Researcher: One arginine stands out in this site: a long, positively charged side chain with greasy and aromatic residues nearby. The target is the phosphate ABC transporter substrate-binding protein from Pseudoalteromonas, or perhaps one domain of it, and the binder is a nanobody. Both chains are numbered straight along the sequences shown.

Target sequence: MKNFTKAIFLFSFIIPTSFAQENIWVITQKLSSEIKLSKQEVRQIYLGININLTDTITSSATTLSSSHQIRSIFNAQVIGLTESRLQSYWAHMRFSGRTKPPKEYPTINSLLKHLEATKGSIGYVPADTELPDNLIVIYPEN

Starting binder sequence: QVQLVETGGGLVQPGGSLRLSCTASGFTSSDLFETWYRQAPGKQRELVAVIIDEIGFTNYTDSVRGRFTISRDNTKNMVYLQMNSLKPEDTAVYYCNVSGSRSWGQGTQVTVSS

Folding the sequences together gives this model.
């Protein structure tokens, strides 16, 4: 009896190791169809290439202010650029007025309020953030 | 310090193709991305294309999207602009640049005759 109980406790003590590549959710308003984006599609959006989310709704990127810690994590893990490189990119990008940097918000709460109010707007939050009912996670895909 | 040399320009008929090449030397930073600009007579220099090769990212101004392709050959340390379906409005001097460079090369003339 003691050996069986000891063996059960040994097998029940499994700490799952999380290999989550991103601690970040990319989110948008619920639309009429399910939407998932690849990492490369998120990069394109945040570097100025808008993507059609539906036949009538085009993506528009939002971001947190440059001093926000979550922005630095998002840029490094999802975009693949440091904050300084990203700022250098936008300082040099002056296409014919159609490429614009993401709109900045000072807090996660203010970013969430914008996403709730504006179809096609895309933003990011830490994974496991409690989301309003009308927002969905579109990255990571799985 | 940074030296930029553009080649491959020329005279071409509408609908034709050209491939521009860029060599850059004298780099002082590893945080670089490469660009092509163009300047038509009497106009300001405009950004045409950008590449950030390590993340697989390219972008283009709308007037050239689908016609021009920026690429990099890491073995030769060369940047290219493949220009297809050329139009008279593409006539300009083309310049490559590298982020952080204060200098420009002489550029390469592209002329598309109508």
């Amino acid at each position: 009896m003691k050996n069986f109980t000891k063996a059960i406790f040994l097998f029940s003590f499994i700490i799952p190791t999380s290999f989550a590549q991103e601690n970040i959710w990319v989110i948008t308003q619920k639309l009429s169809s399910e939407i998932k984006l690849s990492k490369q599609e998120v990069r394109q959006i945040y570097l100025g290439i808008n993507i059609n989310l539906t036949d009538t709704i085009t993506s528009s990127a939002t971001t947190l202010s440059s001093s926000h810690q979550i922005r630095s994590i998002f840029n490094a893990q999802v975009i693949g650029l440091t904050e300084s490189r990203l700022q250098s990119y936008w300082a040099h990008m002056r296409f014919s007025g159609r490429t614009k940097p993401p709109k900045e918000y000072p807090t996660i709460n203010s970013l969430l309020k914008h996403l709730e109010a504006t179809k096609g707007s895309i933003g990011y939050v830490p994974a496991d953030t409690e989301l309003p009912d009308n927002l969905i996670v579109i990255y990571p895909e799985n | 310090q940074v030296q930029l040399v553009e080649t491959g320009g020329g005279l071409v008929q509408p609908g034709g193709s050209l491939r521009l090449s860029c060599t850059a030397s004298g780099f002082t930073s590893s945080d670089l991305f490469e660009t092509w600009y163009r300047q038509a007579p009497g106009k300001q220099r405009e950004l045409v294309a950008v590449i950030i090769d390590e993340i697989g990212f390219t972008n283009y101004t709308d007037s050239v999207r689908g016609r021009f392709t920026i690429s990099r050959d890491n073995t030769k340390n060369m940047v290219y602009l493949q220009m297809n379906s050329l139009k008279p409005e593409d006539t300009a001097v083309y310049y490559c640049n590298v982020s952080g460079s204060r200098s420009w090369g002489q550029g390469t003339q592209v002329t598309v005759s109508s």

The arginine is R85. What meets it at the outset?

Modeller: Three binder residues from two loops. In CDR1, D31 lies against R85 and the backbone of L32 hydrogen-bonds to it; in CDR2, E54 forms a salt bridge with it. Around that, F33, V50, I52, I55 and F57 cover a largely greasy surface that includes the target's L81, Y89 and M93. At the edge, the binder's D62 pairs with the target's R98. Every structure and every outcome discussed here is a computational prediction of binding, not a laboratory measurement.

Researcher: Take the first variant, L32->F/F33->M/I55->V. Two replacements are in CDR1 and one is in CDR2. What happens?

Modeller: The modelled interface improves, so all three are carried into the baseline. L32 offers R85 only a backbone hydrogen bond, whereas F32 lays its side chain against L81, R85 and S88. M33 keeps F33's contacts with Y89 and H92 but gives up S88. V55 swaps L81 for R43, keeps G80, and adds a backbone hydrogen bond to R43. The larger aromatic surface at 32 may help, but the three arrive together, so none can be credited alone.

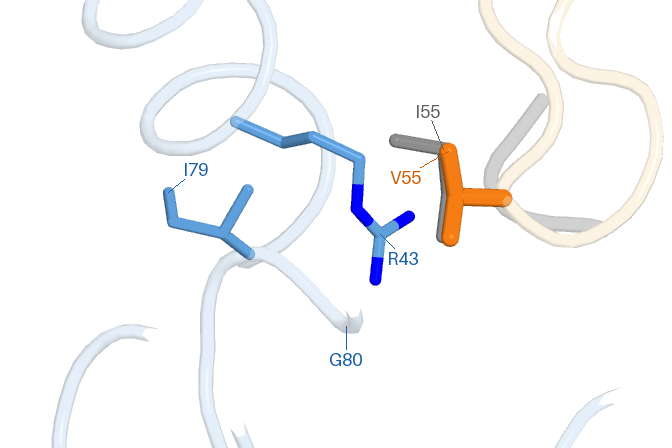
I55->V, with the old side chain in gray, the new one in orange and the target's R43, I79 and G80 in blue; the old binder is laid onto the new pose. These views use one predicted model apiece and draw its polar contacts as dashes; the description keeps to bonds found in a majority of the models.

Researcher: Next is I52->E, in the middle of CDR2. In the baseline, I52 sits against the target's L81 and Y89. What does an acid do there?

Modeller: It is strongly disfavored by the calculation, and the baseline stays as it is. The model can't place E52 reliably, so there are no new contacts to read. The likely problem is burying a negative charge where isoleucine had greasy and aromatic neighbors.

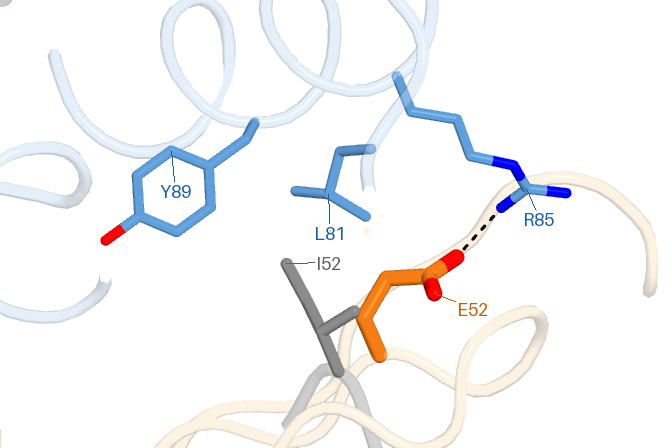
I52->E beside the target's L81, R85 and Y89.

Researcher: Two positions earlier, V50 touches Y89. The variant is V50->F, which stays hydrophobic but is much bulkier. Does the extra surface pay?

Modeller: No, it is predicted to be very harmful, and the baseline is unchanged. F50 does touch both Y89 and M93, but its neighbors lose ground: L47 comes away from M93, and N59 loses both its contact with M93 and its hydrogen bond to Y89. The ring is probably too large for this spot, costing more around it than it gains.

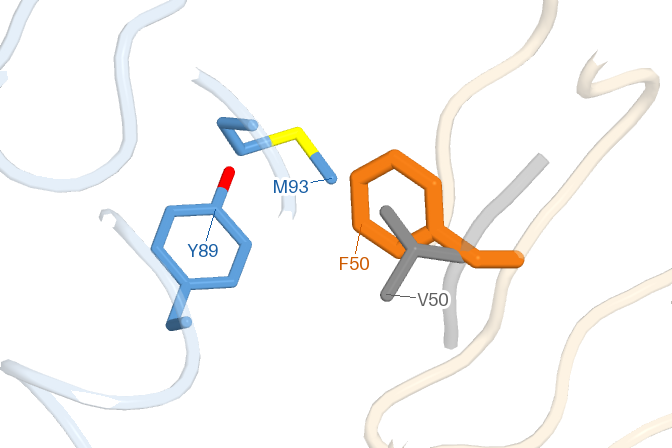
V50->F beside the target's Y89 and M93.

Researcher: Now CDR3, which has hardly come up. S99 has no steady contact with the target. What about S99->N?

Modeller: The modelled interaction gets stronger, and N99 joins the baseline. Its own contacts are thin, just a light brush with S88 and H92. Elsewhere the changes run both ways. The backbone of S30 now hydrogen-bonds to R85 and V50 reaches M93, while F32 leaves L81 and two hydrogen bonds are lost, Y37 to H92 and N59 to Y89. The contacts don't clearly account for the gain.

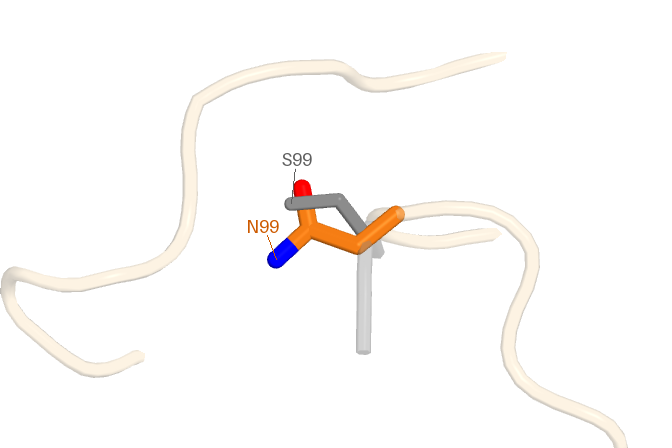
S99->N in CDR3, with no target residue close enough to be drawn.

Researcher: The next variant has three replacements: T35->E/E54->D/N59->R. T35 just grazes M93, E54 holds the salt bridge to R85, and N59 rests on I49 and F95. How does the set fare?

Modeller: It is predicted to be harmless but no better, so the baseline stands. E35 has no steady contact. D54, one carbon shorter than glutamate, only skims R85, and the salt bridge is gone. R59 is far busier than N59: its side chain hydrogen-bonds to the backbone of L47 and to Y89 and T99, and it lies along G48, I49 and M93. The new contacts at 59 may offset the loss at 54, but this variant can't separate them.

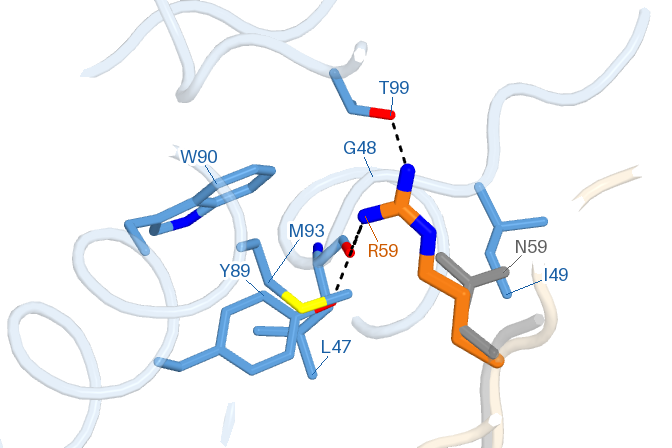
N59->R beside the target's L47, G48, I49, Y89, W90, M93 and T99.

Researcher: Then position 59 alone, with N59->D. Asparagine and aspartate are almost the same size, so the main difference is a negative charge. Does that matter?

Modeller: A great deal, by this prediction: the modelled interface deteriorates badly, and N59 stays. D59 can't be placed with any confidence, so its contacts can't be compared with N59's hold on I49 and F95. With size nearly constant, the added negative charge is the natural suspect.

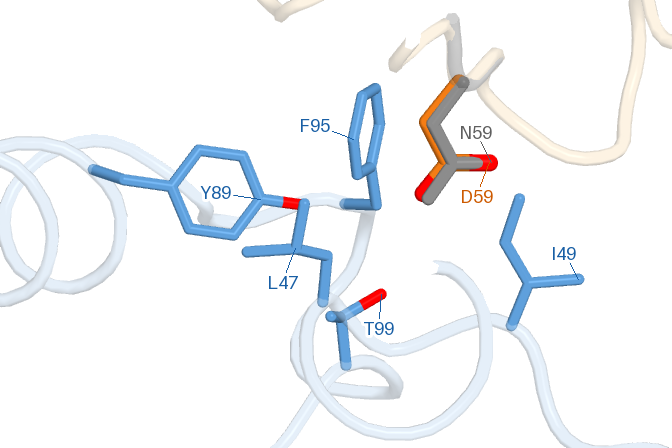
N59->D, laid onto the baseline's pose, beside the target's L47, I49, Y89, F95 and T99.

Researcher: Back to CDR1. F32 now lies against R85 and S88. The variant F32->L restores the starting residue at that one position. What does it show?

Modeller: It is strongly disfavored by the calculation, so F32 is kept. L32 goes back to a backbone hydrogen bond with R85, and its side chain no longer covers R85 or S88. N59 regains Y89 and M93, and Y37 regains its hydrogen bond to H92, but V50 loses M93 and I52 loses Y89. The aromatic ring seems to matter here, since leucine is also greasy yet doesn't replace it.

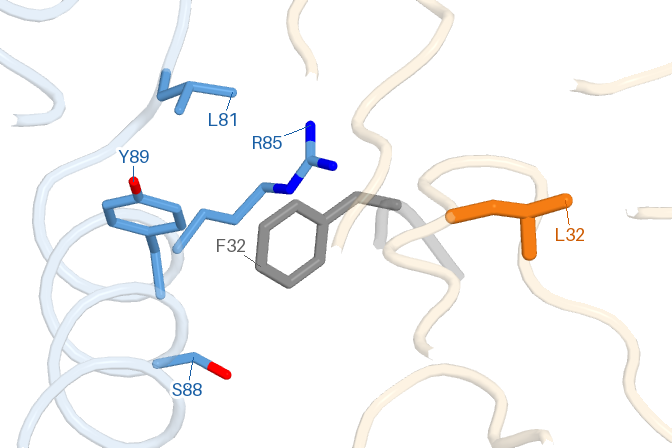
F32->L beside the target's L81, R85, S88 and Y89.

Researcher: E54 has the most obvious partner in the site, the salt bridge to R85. What if the charge goes altogether, with E54->I?

Modeller: The calculation is indifferent, and the baseline keeps E54. The salt bridge disappears, and I54 settles against L81 instead. Greasy contact with L81 may make up for the lost charge pairing, so this salt bridge doesn't look indispensable in the model.

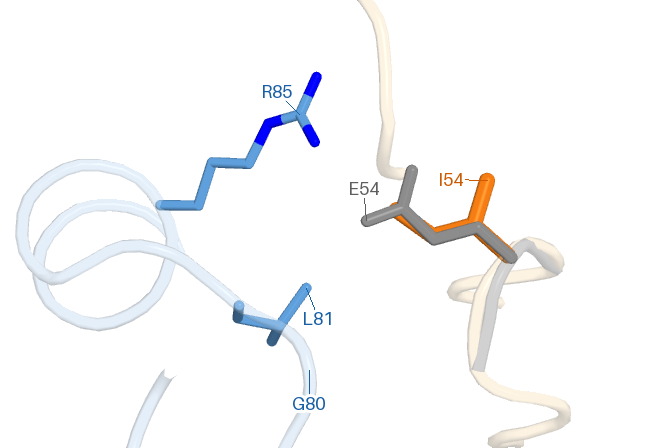
E54->I beside the target's G80, L81 and R85.

Researcher: F32 faces an arginine, so a negative charge there sounds reasonable on paper. How does F32->E do?

Modeller: It is predicted to be very harmful, and F32 remains. E32 forms no salt bridge with R85; only its backbone hydrogen-bonds there. M33 picks up S88 and Y37 gains contacts with H92, but S30 loses its backbone hydrogen bond to R85 and V50 loses M93. As with leucine, what goes missing is the aromatic side chain against R85, and charge doesn't appear to substitute for it.

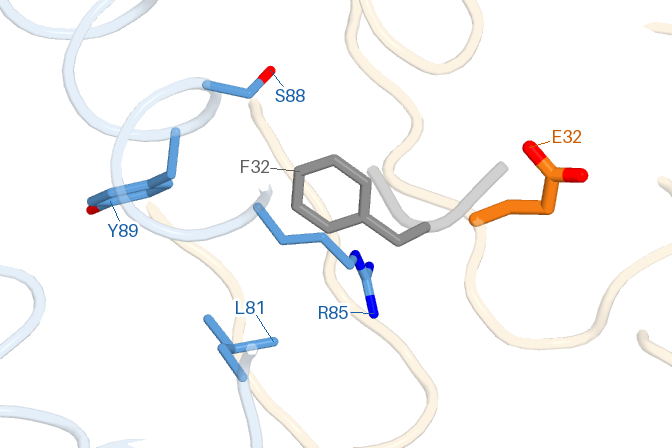
F32->E beside the target's L81, R85, S88 and Y89.

Researcher: Next door is D31. It touched R85 at the outset but has no steady contact in the current baseline. The variant is D31->I. What is the result?

Modeller: The replacement is favored by the calculation, and I31 enters the baseline. I31 makes no steady contact with the target either. Nearby, S30 now hydrogen-bonds to R85 through its side chain rather than its backbone, and in CDR3 the backbone of G100 gains a hydrogen bond to H92. Those shifts accompany the gain, but nothing at position 31 itself explains it.

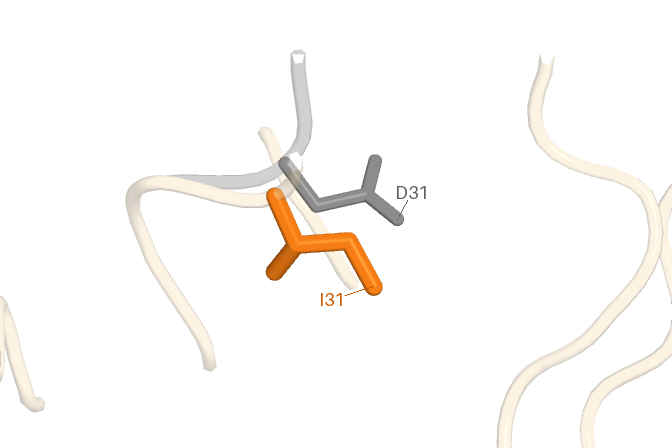
D31->I in CDR1, with no target residue close enough to be drawn.

Researcher: Now another set of three: S30->H/F32->V/V50->F. In the baseline, S30 hydrogen-bonds to R85, F32 lies against R85, and V50 touches M93 and F95. What becomes of them?

Modeller: The modelled interface deteriorates sharply, and none of the three is kept. The model gives no trustworthy placement for H30, V32 or F50. V50->F is very harmful alone in an earlier baseline, so it may well contribute here, but this variant can't divide the blame. In particular, it says nothing firm about histidine at 30.

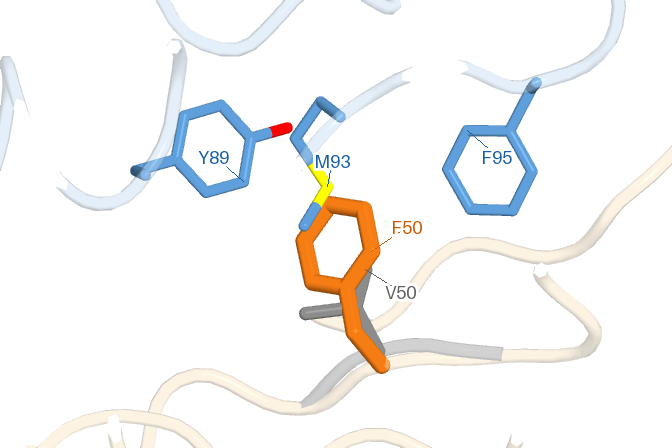
V50->F, laid onto the baseline's pose, beside the target's Y89, M93 and F95.

Researcher: I52 has been tried as an acid. What about I52->L, which keeps the size and greasiness but changes the branching?

Modeller: It makes no real difference in the prediction, so I52 stays in the baseline. L52 keeps Y89 and trades L81 for the target's L47, and M33 gains contact with H92. One greasy neighbor replaces another, which fits the idea that this position mainly needs an uncharged, hydrophobic side chain.

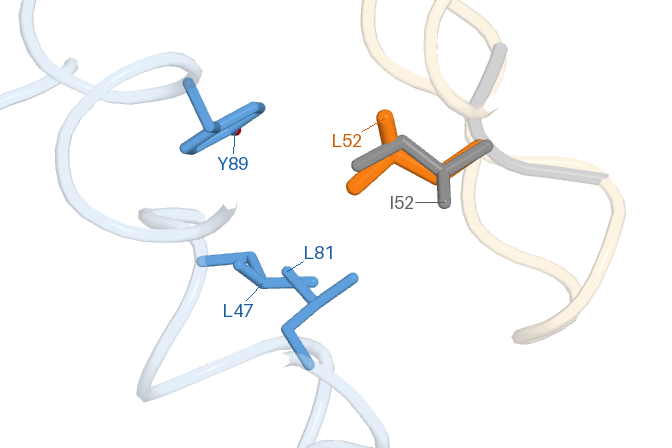
I52->L beside the target's L47, L81 and Y89.

Researcher: Leucine and glutamate have both been tried in place of F32. Does a larger aromatic, F32->W, behave differently?

Modeller: It does: tryptophan is predicted to be harmless, though not an improvement, so the baseline keeps F32. W32 reaches L81, R85, S88 and Y89, where F32 holds only R85. The longer contact list brings no predicted gain, which suggests that an aromatic ring against R85 already supplies most of what this position offers.

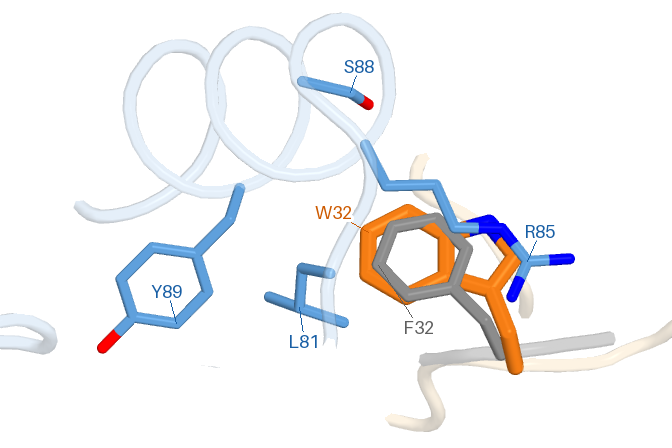
F32->W beside the target's L81, R85, S88 and Y89.

Researcher: N99 makes only a faint contact with S88. With N99->G, the side chain is gone. Is it missed?

Modeller: Yes, the modelled interaction gets plainly weaker, and N99 stays. G99 has no steady contact. M33 and Y37 move onto H92, but L47 loses F95, and V50 loses both M93 and F95. Asparagine's polar side chain may help settle the surroundings, though its own faint contact can't show how.

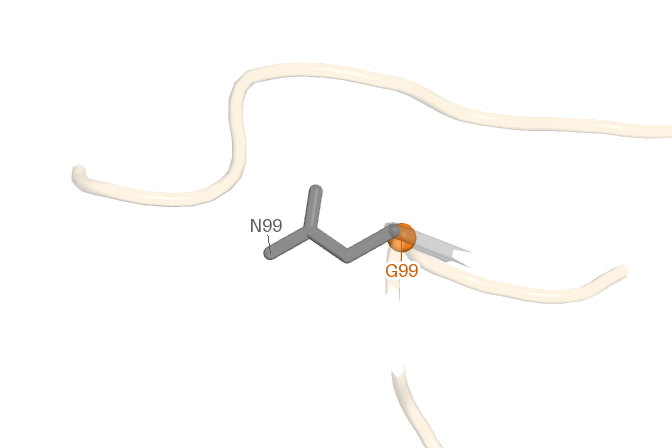
N99->G in CDR3, with no target residue close enough to be drawn.

Researcher: T58, in CDR2, lightly brushes I49. What does a long, positive side chain do there, as in T58->R?

Modeller: Next to nothing. The calculation rates it level with the baseline, which keeps T58. R58 brushes I49 just as lightly, so the added length and charge find no steady partner on the target.

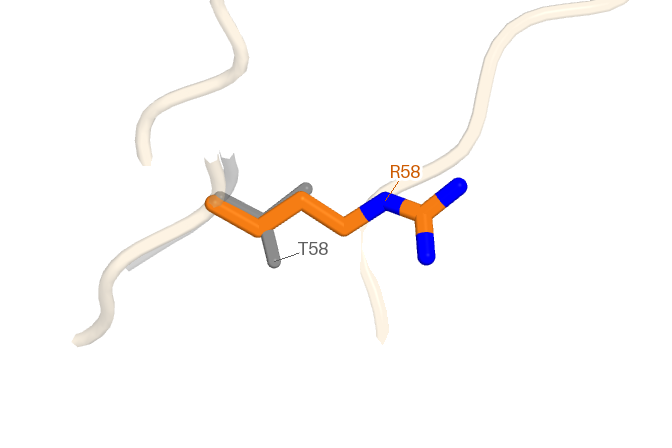
T58->R in CDR2, with no target residue close enough to be drawn.

Researcher: S30 holds a side-chain hydrogen bond to R85. S30->T keeps the hydroxyl and adds a methyl group. Does the bond survive?

Modeller: The bond doesn't, but the prediction stays flat, and S30 remains in the baseline. T30 only grazes R85. That hydrogen bond may therefore carry little weight in the model.

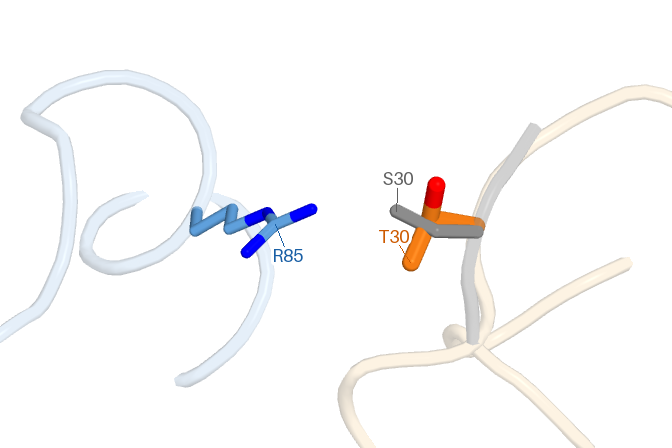
S30->T beside the target's R85.

Researcher: And S30->D, which puts a negative charge close to the same arginine?

Modeller: Again the modelled interface neither improves nor deteriorates, and the baseline stands. D30 touches R85 only lightly and forms no salt bridge. Opposite charges nearby don't guarantee a pairing, and losing serine's hydrogen bond again costs nothing noticeable.

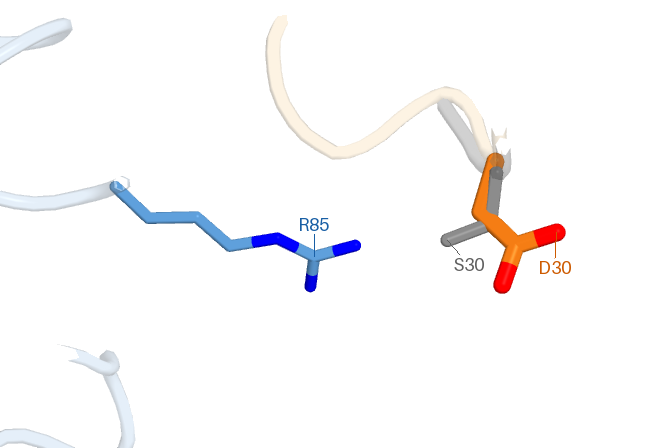
S30->D beside the target's R85.

Researcher: That is the last variant. Which design comes out on top, and how far is it from the start?

Modeller: The baseline that has stood since D31->I. It carries L32->F/F33->M/I55->V, S99->N and D31->I, and it is predicted to be far better than the starting design, with a confidently modelled interface.

Final binder sequence: QVQLVETGGGLVQPGGSLRLSCTASGFTSSIFMETWYRQAPGKQRELVAVIIDEVGFTNYTDSVRGRFTISRDNTKNMVYLQMNSLKPEDTAVYYCNVNGSRSWGQGTQVTVSS

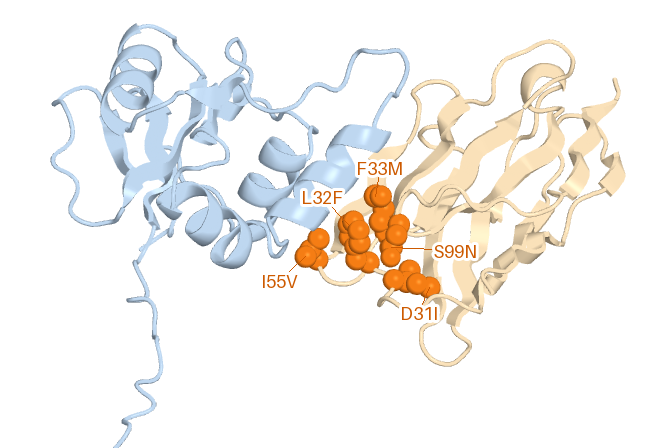
The whole final complex, with the target in pale blue, the binder in pale orange and the side chains that differ from the start as orange spheres.

Researcher: So what does this target want from a binder?

Modeller: The predictions favor an aromatic side chain at 32, against R85. Phenylalanine and tryptophan score alike, while leucine and glutamate are each much worse. Charge pairing with R85 looks secondary: isoleucine at 54 matches glutamate, and at 30 serine, threonine and aspartate are equivalent.

Beside Y89, position 52 wants a greasy side chain, isoleucine or leucine, and not an acid. Position 50 wants something compact like valine, because phenylalanine is very harmful there alone. At 59, neutral asparagine works and aspartate should be avoided; arginine looks tolerable, though it is tested only alongside two other replacements. At 99, asparagine is preferred to both serine and glycine.

Some points stay open. Isoleucine beats aspartate at 31 for no visible reason. Methionine at 33 and valine at 55 come in with F32, so their separate worth is unknown. L47, F57 and D62, which pairs with R98, belong to the final interface but are never varied, so keeping them is the cautious choice, not a tested one.